The site on this DUF427 domain-containing protein posed a mixed chemical problem. Tyrosine, tryptophan, phenylalanine and proline rings lay among charged side chains on loops, strands and helices, so a binder had to cover nonpolar surface without stranding the neighbouring charges. The binder was an antibody Fv. Its structures and all effects on binding were computed, with none measured experimentally.

Target sequence: MTQTGEKLTIRDARTGRTIAEARADQYQKVEGNWYIDPAAVEQRVLKTTAHEYRCPYKGRCFYVDFEDGGDRTERVAWIYDDPKPGWEHIKGQYGFYAGETAAKFGKTREDARP

Starting Fv: VH: EVQLVESGGGLVQPGKSLKLSCEASGFDLEYYIMHWVRQAPGRGLESVAYIIGKRGFTKYADAVKGRFTVSRDNAKNLLFLQMNILKSEDTAMYYCARLSIFSAYWGQGTMVTVSS VL: DIQMTQSPSSLPASLGDRVTINCQASQDISGQVNWYQQKPGKAPKLLIYYANNLADGVPSRFSGSGSGRDSSFTISSLESEDIGSYYCQQNYDYPLTFGPGTKLEIK

Predicted starting complex, target first:
């Protein structure tokens, strides 16, 4: 039997390589997406880029690419290093697509949880 | 599938109050930013308020600040807009919406008419 | 607040025409604009997000562009079902604001 629904595993959609494995206390859902503590993320395969997006509510984020050996997937994640007031709880976490948004963009996928 | 259904609109006199409801299905409200957007007859769209799901953080347009309060009941998946001290310029169709940079889900709207 | 303007306010056009609607923000919004179509008596429908991306299920005859303060929306070949009002909306800062709308009419 698989572990309970508390564990969240995020994989690069193109290669299947694990990007994050998070316990329930290491992630949260914000605006329909996952925000995961850096300690639960395989940062060696991630590269923060200068490509930015401005959320009207959360402020500026930078997109993060997957890069492992010769394999690269653009914009698998994002990070808010200086979010607007009221959003301090996501500062420094890695944002990942979830649910229908993840399916739409095809950048990552998550393992099934019971 | 995502559905949003507003209710509670009607005819009301200036200075009175009205509470709108929005029932969400197909997703849990607490994980999304939810919006109230209004449209006066024959006019354009105007953002009124939003509430972020889990934390309950709220923001309001200047025209309604201090008069309107957005709230929700996460267990029943309901979003509310309490409208106090209504003015004739509040006359509009009120939409409940889940808006993001790449998707938008709107209810059908509920009409509020403020008239003596 | 960021003010949005649109031109033209009304646009009569013939079937098959290429039509363009322009939108300008009161400040730099880095082209962060969405476009909505609204039919009479109906809620708005998202057509274009983040300047130039088609929303799901939206026909390829619709397109957009934008940078800085300026954005535009184009229908490459007008069809009868395209009658309605079109709104730009900046997605750069709260409160989210909409353009005043463009009413598209088939001659």

Residues are numbered sequentially along each chain; H: and L: mark the heavy and light chains, and target residues carry no prefix. Each variant was built on the incumbent, the best design up to that point.

L:D93F/L:Y94I replaced an aspartate salt-bridged to K84 and a tyrosine that grazed P56 and Y57. Grafting the pair onto the starting design loosened its predicted grip. The variant could not be placed reliably on the target, so loss of the salt bridge was only a plausible cause.

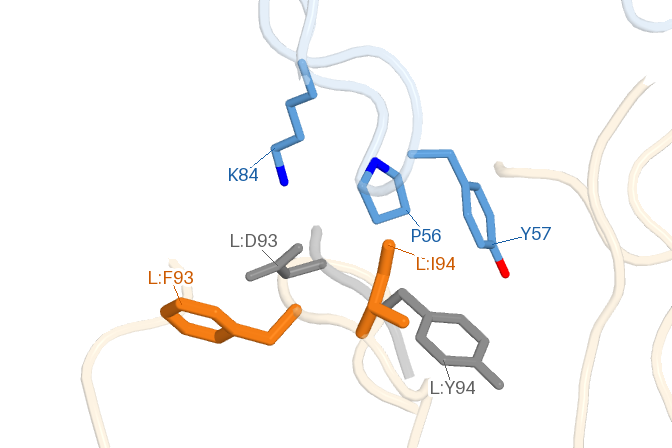
L:D93F/L:Y94I near P56, Y57 and K84, with old side chains gray, new ones orange and target residues blue. Here and below, any dashes link polar atoms that lie close in one sampled model; the text goes by what most predictions agree on, which may be fewer bonds.

H:I101M altered a CDR-H3 residue resting against Y53. The prediction read as a probable gain in affinity, and the variant became the incumbent. Methionine kept that contact, while L:N91 gained a hydrogen bond to Y53. A flexible, unbranched side chain may have accommodated the ring better.

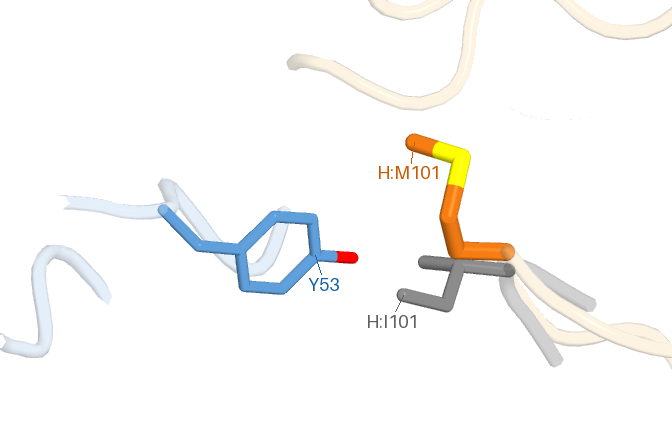
H:I101M beside Y53.

H:F102Y/L:Y92V/L:D93P/L:L96V changed CDR3 residues that contacted F105, R54, K84 and P56, respectively. Swapped into the incumbent, the set severely impaired modelled binding. No dependable pose emerged, and although smaller side chains and a lost charge could both have contributed, no single mutation could be blamed.

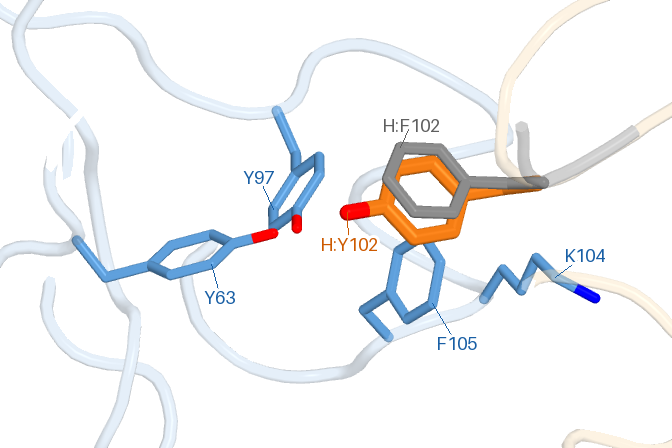
H:F102Y overlaid on the incumbent's pose, with Y63, Y97, K104 and F105.

H:Y31E/H:M101F replaced a CDR-H1 tyrosine, which touched K29 and made backbone hydrogen bonds with E31 and G32, and the methionine on Y53. In terms of predicted binding, this was an improvement, and both mutations were kept. H:E31 retained only the backbone bond to target E31, but H:F101 reached both Y53 and F105, and H:F102 added contacts with E100 and K104. Broader aromatic packing was the likelier explanation, though neither mutation was tested alone.

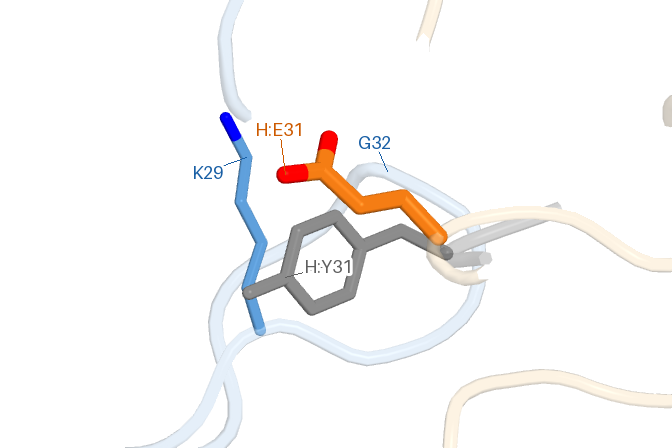
H:Y31E near K29 and G32.

H:Y32F/L:Y94V exchanged two tyrosines, the first brushing E31 and G32, the second lying against Y57. The modelled complex suggested tighter binding, making this the new incumbent. H:F32 had no persistent contact, whereas L:V94 met both P56 and Y57. L:D93 gained a salt bridge to R54, and H:R55 left H89. A compact hydrophobic residue may have suited the loop bearing P56 and Y57.

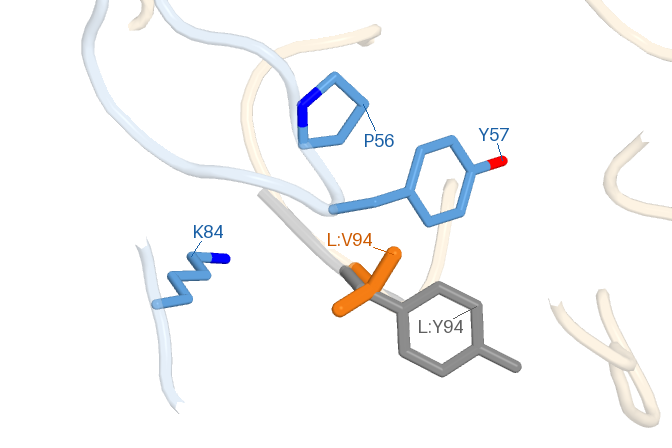
L:Y94V with P56, Y57 and K84.

H:F32L/H:I52T/L:Q32I/L:D56N replaced that disengaged phenylalanine, an isoleucine on W87, a glutamine that touched Y53 and bonded to the R54 backbone, and an aspartate paired with K104. Grafting them in improved the predicted grip, and all four were carried forward. H:L32 touched E31, H:T52 stayed on W87, L:I32 only skimmed R54, and L:N56 hydrogen-bonded to K104. H:I33 and H:G53 gained backbone hydrogen bonds to E31, and H:R55 returned to H89. Better engagement of E31 perhaps outweighed the lost links from L:Y49 to K104, L:N91 to Y53 and L:D93 to R54.

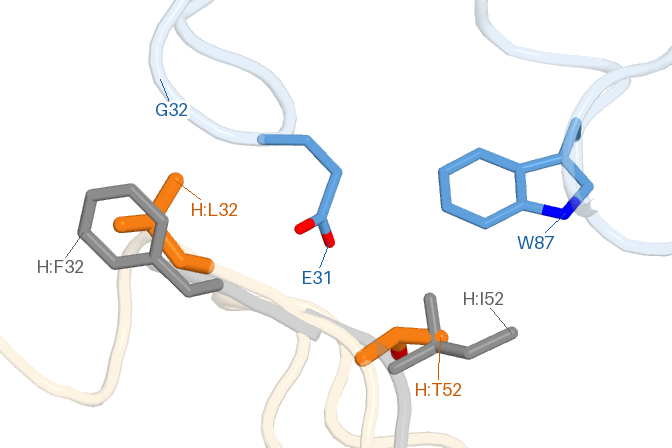
H:F32L/H:I52T with E31, G32 and W87.

H:L32P/L:D93V altered the leucine on E31 and the aspartate paired with K84. The prediction pointed to a large loss of affinity. Both new residues made only glancing contact, and H:H35 left Y57, although H:E31 reached K29 and H:Y105 bonded to E100. The missing salt bridge, proline's constraint on CDR-H1, or both may have been responsible.

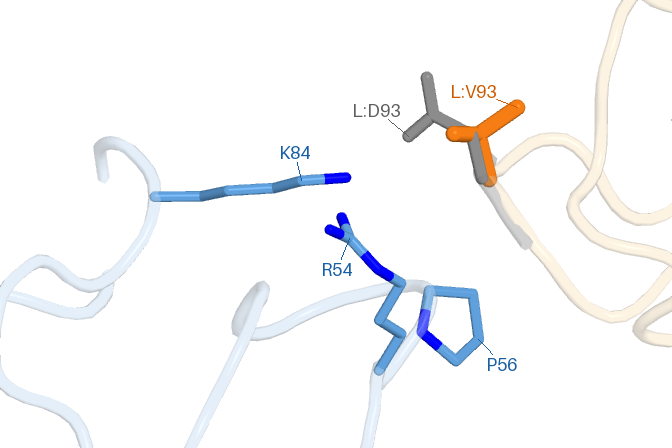
L:D93V with R54, P56 and K84.

H:Y50W/L:N56G changed the CDR-H2 tyrosine against Y57 and the CDR-L2 asparagine bonded to K104. Introduced into the incumbent, the pair impaired computed binding. Tryptophan still met Y57, but glycine lost hold of K104. That missing hydrogen bond offered the simplest explanation, though the larger ring might also have fitted poorly.

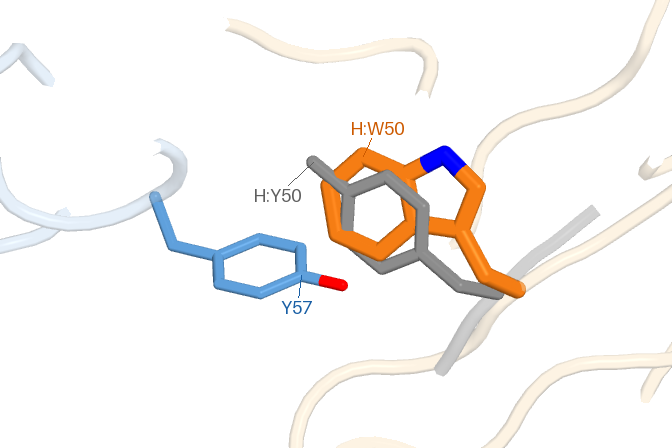
H:Y50W beside Y57.

H:R55G/L:N91D replaced residues lying against H89 and P56, respectively. For predicted binding, this was a step backward. Glycine gave up H89, aspartate remained on P56, and H:E31 picked up K29. Lost packing or the cost of desolvating a carboxylate beside proline could have accounted for the decline.

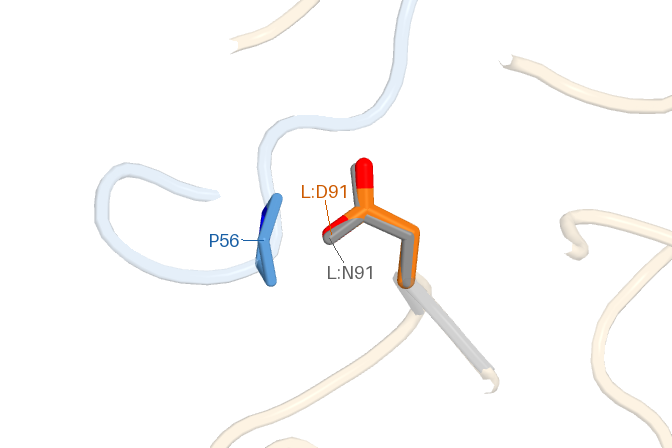
L:N91D beside P56.

H:Y50Q/H:T52N altered the CDR-H2 contacts with Y57 and W87. The modelled complex indicated looser binding. Both amides still touched their respective rings, but H:G53 lost its bond to E31 and L:V94 lost P56. Amides were probably poorer partners for this aromatic surface.

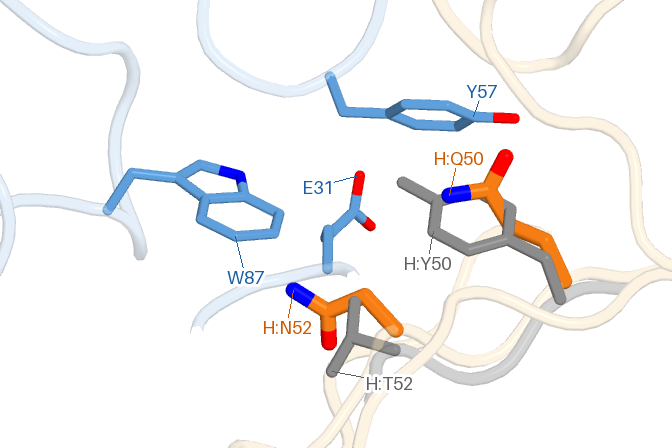
H:Y50Q/H:T52N with E31, Y57 and W87.

L:Y50W/L:L96R replaced a tyrosine that touched Y53 and hydrogen-bonded to the R54 backbone, and a leucine on P56. Grafting these onto the incumbent greatly weakened its predicted grip. The binding arrangement became uncertain. Tryptophan lacked the tyrosine hydroxyl and arginine brought bulk and charge to a nonpolar contact, either of which might have been disruptive.

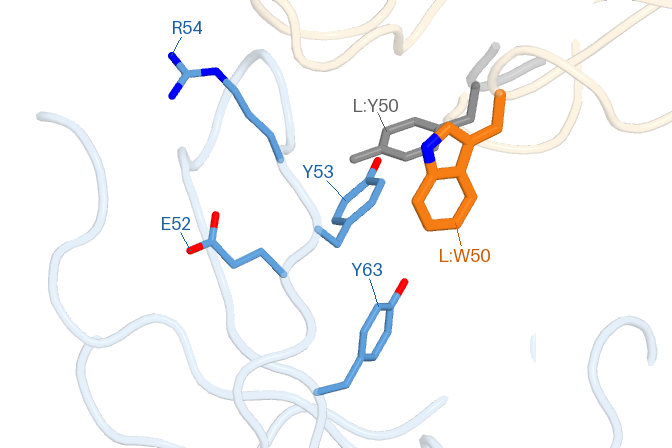
L:Y50W overlaid on the incumbent's pose, with E52, Y53, R54 and Y63.

H:I33E changed a CDR-H1 residue that nestled among E31, Y57 and W87 and bonded to E31 through its backbone. The calculation read as a steep loss of affinity. No trustworthy pose was obtained, but a carboxylate would presumably have been ill suited to a position flanked by aromatic rings and another glutamate.

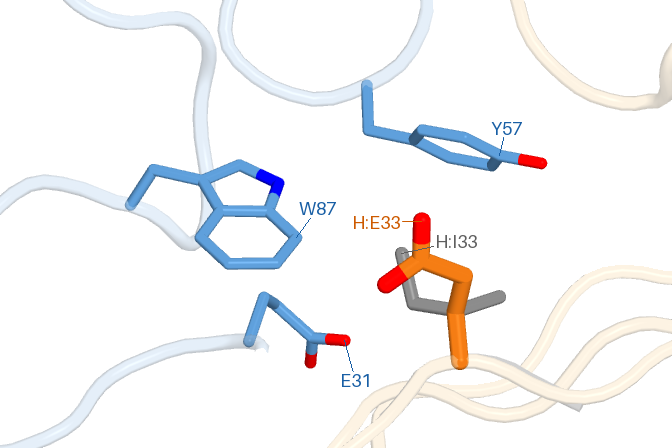
H:I33E overlaid on the incumbent's pose, with E31, Y57 and W87.

H:S103G/L:Y50L replaced a CDR-H3 serine that grazed E100 and the tyrosine engaging Y53 and the R54 backbone. Swapped in together, they sharply impaired predicted binding. Leucine kept Y53 but lacked the hydrogen bond, glycine made no lasting contact, and H:F102 lost E100. The absent hydroxyl and a more flexible CDR-H3 were both credible causes.

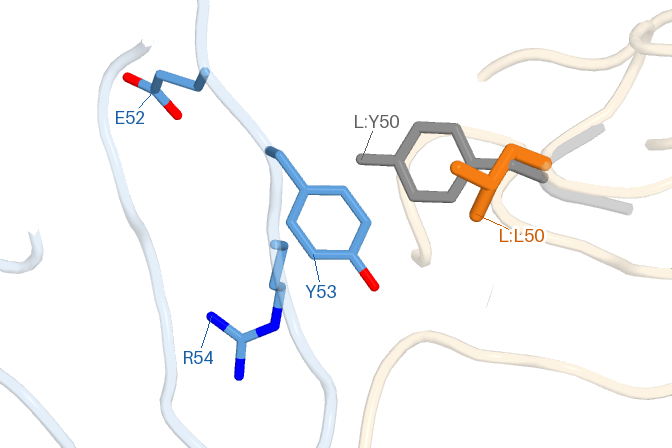
L:Y50L with E52, Y53 and R54.

H:R98H altered the CDR-H3 arginine salt-bridged to E100. In terms of modelled binding, it was a long step backward. Histidine held no stable contact, and the links from H:F101 to F105, H:F102 to E100 and L:N56 to K104 also disappeared. Arginine's reach and charge appeared to anchor this region in a way that the shorter, largely neutral histidine could not, and a new contact between H:F57 and G86 did not compensate.

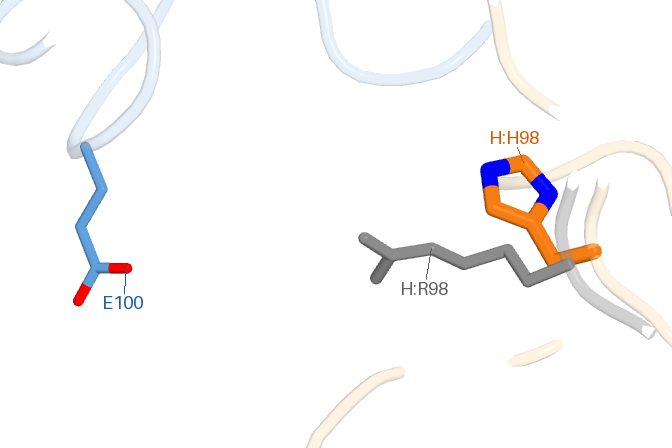
H:R98H beside E100.

H:G53D/L:Y92T replaced a glycine whose backbone bonded to E31 and a tyrosine that lay against R54 and made a backbone hydrogen bond to it. The modelled complex suggested weaker binding. H:D53 kept its bond and added contacts with E31, but brought like charges together. L:T92 touched R54 without the hydrogen bond, while L:S30 gained one to R54. Repulsion or the loss of tyrosine may have outweighed these additions.

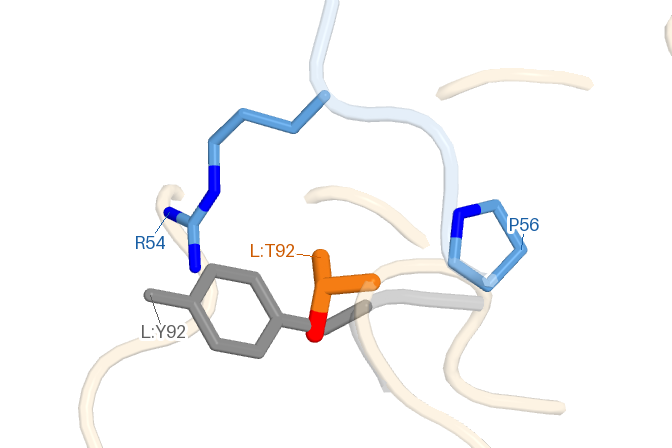
L:Y92T with R54 and P56.

L:Y92M changed only that tyrosine on R54. Grafted onto the incumbent, it loosened the predicted grip. Methionine, like threonine, preserved the packing but lost the backbone hydrogen bond, suggesting that the ring helped to align the CDR-L3 main chain with the arginine.

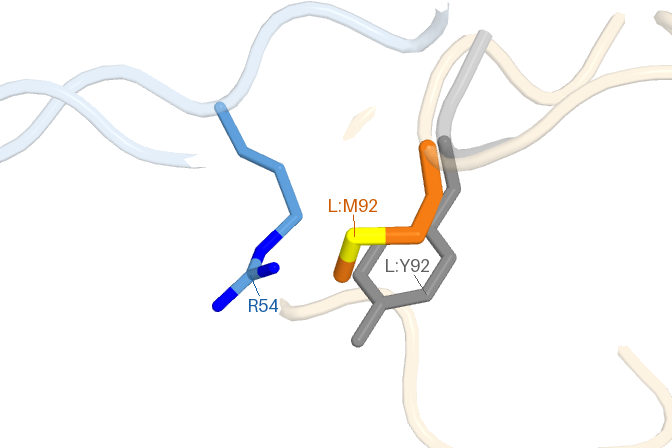
L:Y92M beside R54.

H:S103P/L:V94T replaced the serine near E100 and the valine on P56 and Y57. The computed result was a probable loss of affinity. Threonine retained only Y57, and proline made no sustained contact. H:R98 and H:F102 both lost E100, and H:F101 lost F105. Proline may have distorted CDR-H3, while threonine's hydroxyl may have suited P56 less well than a methyl group.

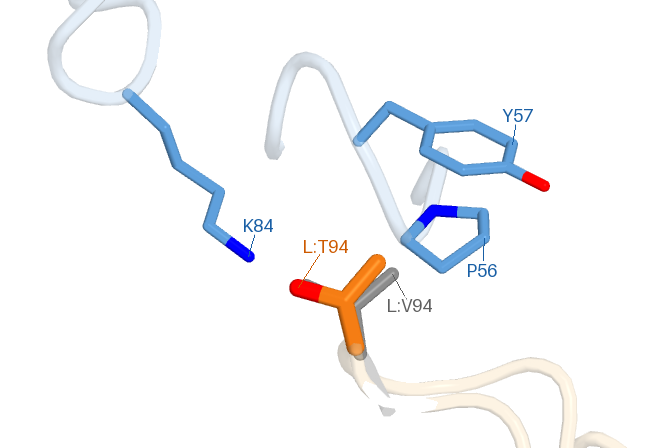
L:V94T with P56, Y57 and K84.

The best design overall was therefore the sixth variant, which differed from the start by H:Y31E/H:Y32L/H:I52T/H:I101F/L:Q32I/L:D56N/L:Y94V. It was predicted to bind far better than the starting Fv, and its interface was modelled with confidence.

Final Fv: VH: EVQLVESGGGLVQPGKSLKLSCEASGFDLEELIMHWVRQAPGRGLESVAYITGKRGFTKYADAVKGRFTVSRDNAKNLLFLQMNILKSEDTAMYYCARLSFFSAYWGQGTMVTVSS VL: DIQMTQSPSSLPASLGDRVTINCQASQDISGIVNWYQQKPGKAPKLLIYYANNLANGVPSRFSGSGSGRDSSFTISSLESEDIGSYYCQQNYDVPLTFGPGTKLEIK

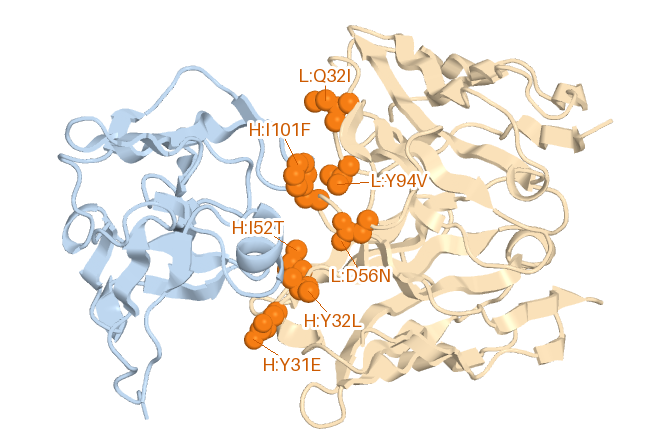
The final complex, with the target pale blue, the binder pale orange and side chains that differ from the start as orange spheres.

The predictions favored nonpolar cover for the target's rings, secured by specific polar bonds. Single mutations gave the clearest support to hydrophobic H:I33 among E31, Y57 and W87, long, cationic H:R98 opposite E100, and aromatic L:Y92 on R54. At H:101, methionine was preferred to isoleucine, and phenylalanine accompanied a further predicted gain, spanning Y53 and F105 beside H:F102. Combined mutations pointed less certainly to tyrosines at L:50 and H:50, an acid at L:93 for K84, aliphatic residues at L:94 and L:96 for P56, a hydrogen-bonding partner at L:56 for K104, and backbone bonds to E31 from H:I33 and H:G53. The models disfavored variants that put charges against the rings, added an acid beside E31, introduced proline at H:32, L:93 or H:103, or removed the salt bridges to E100 and K84.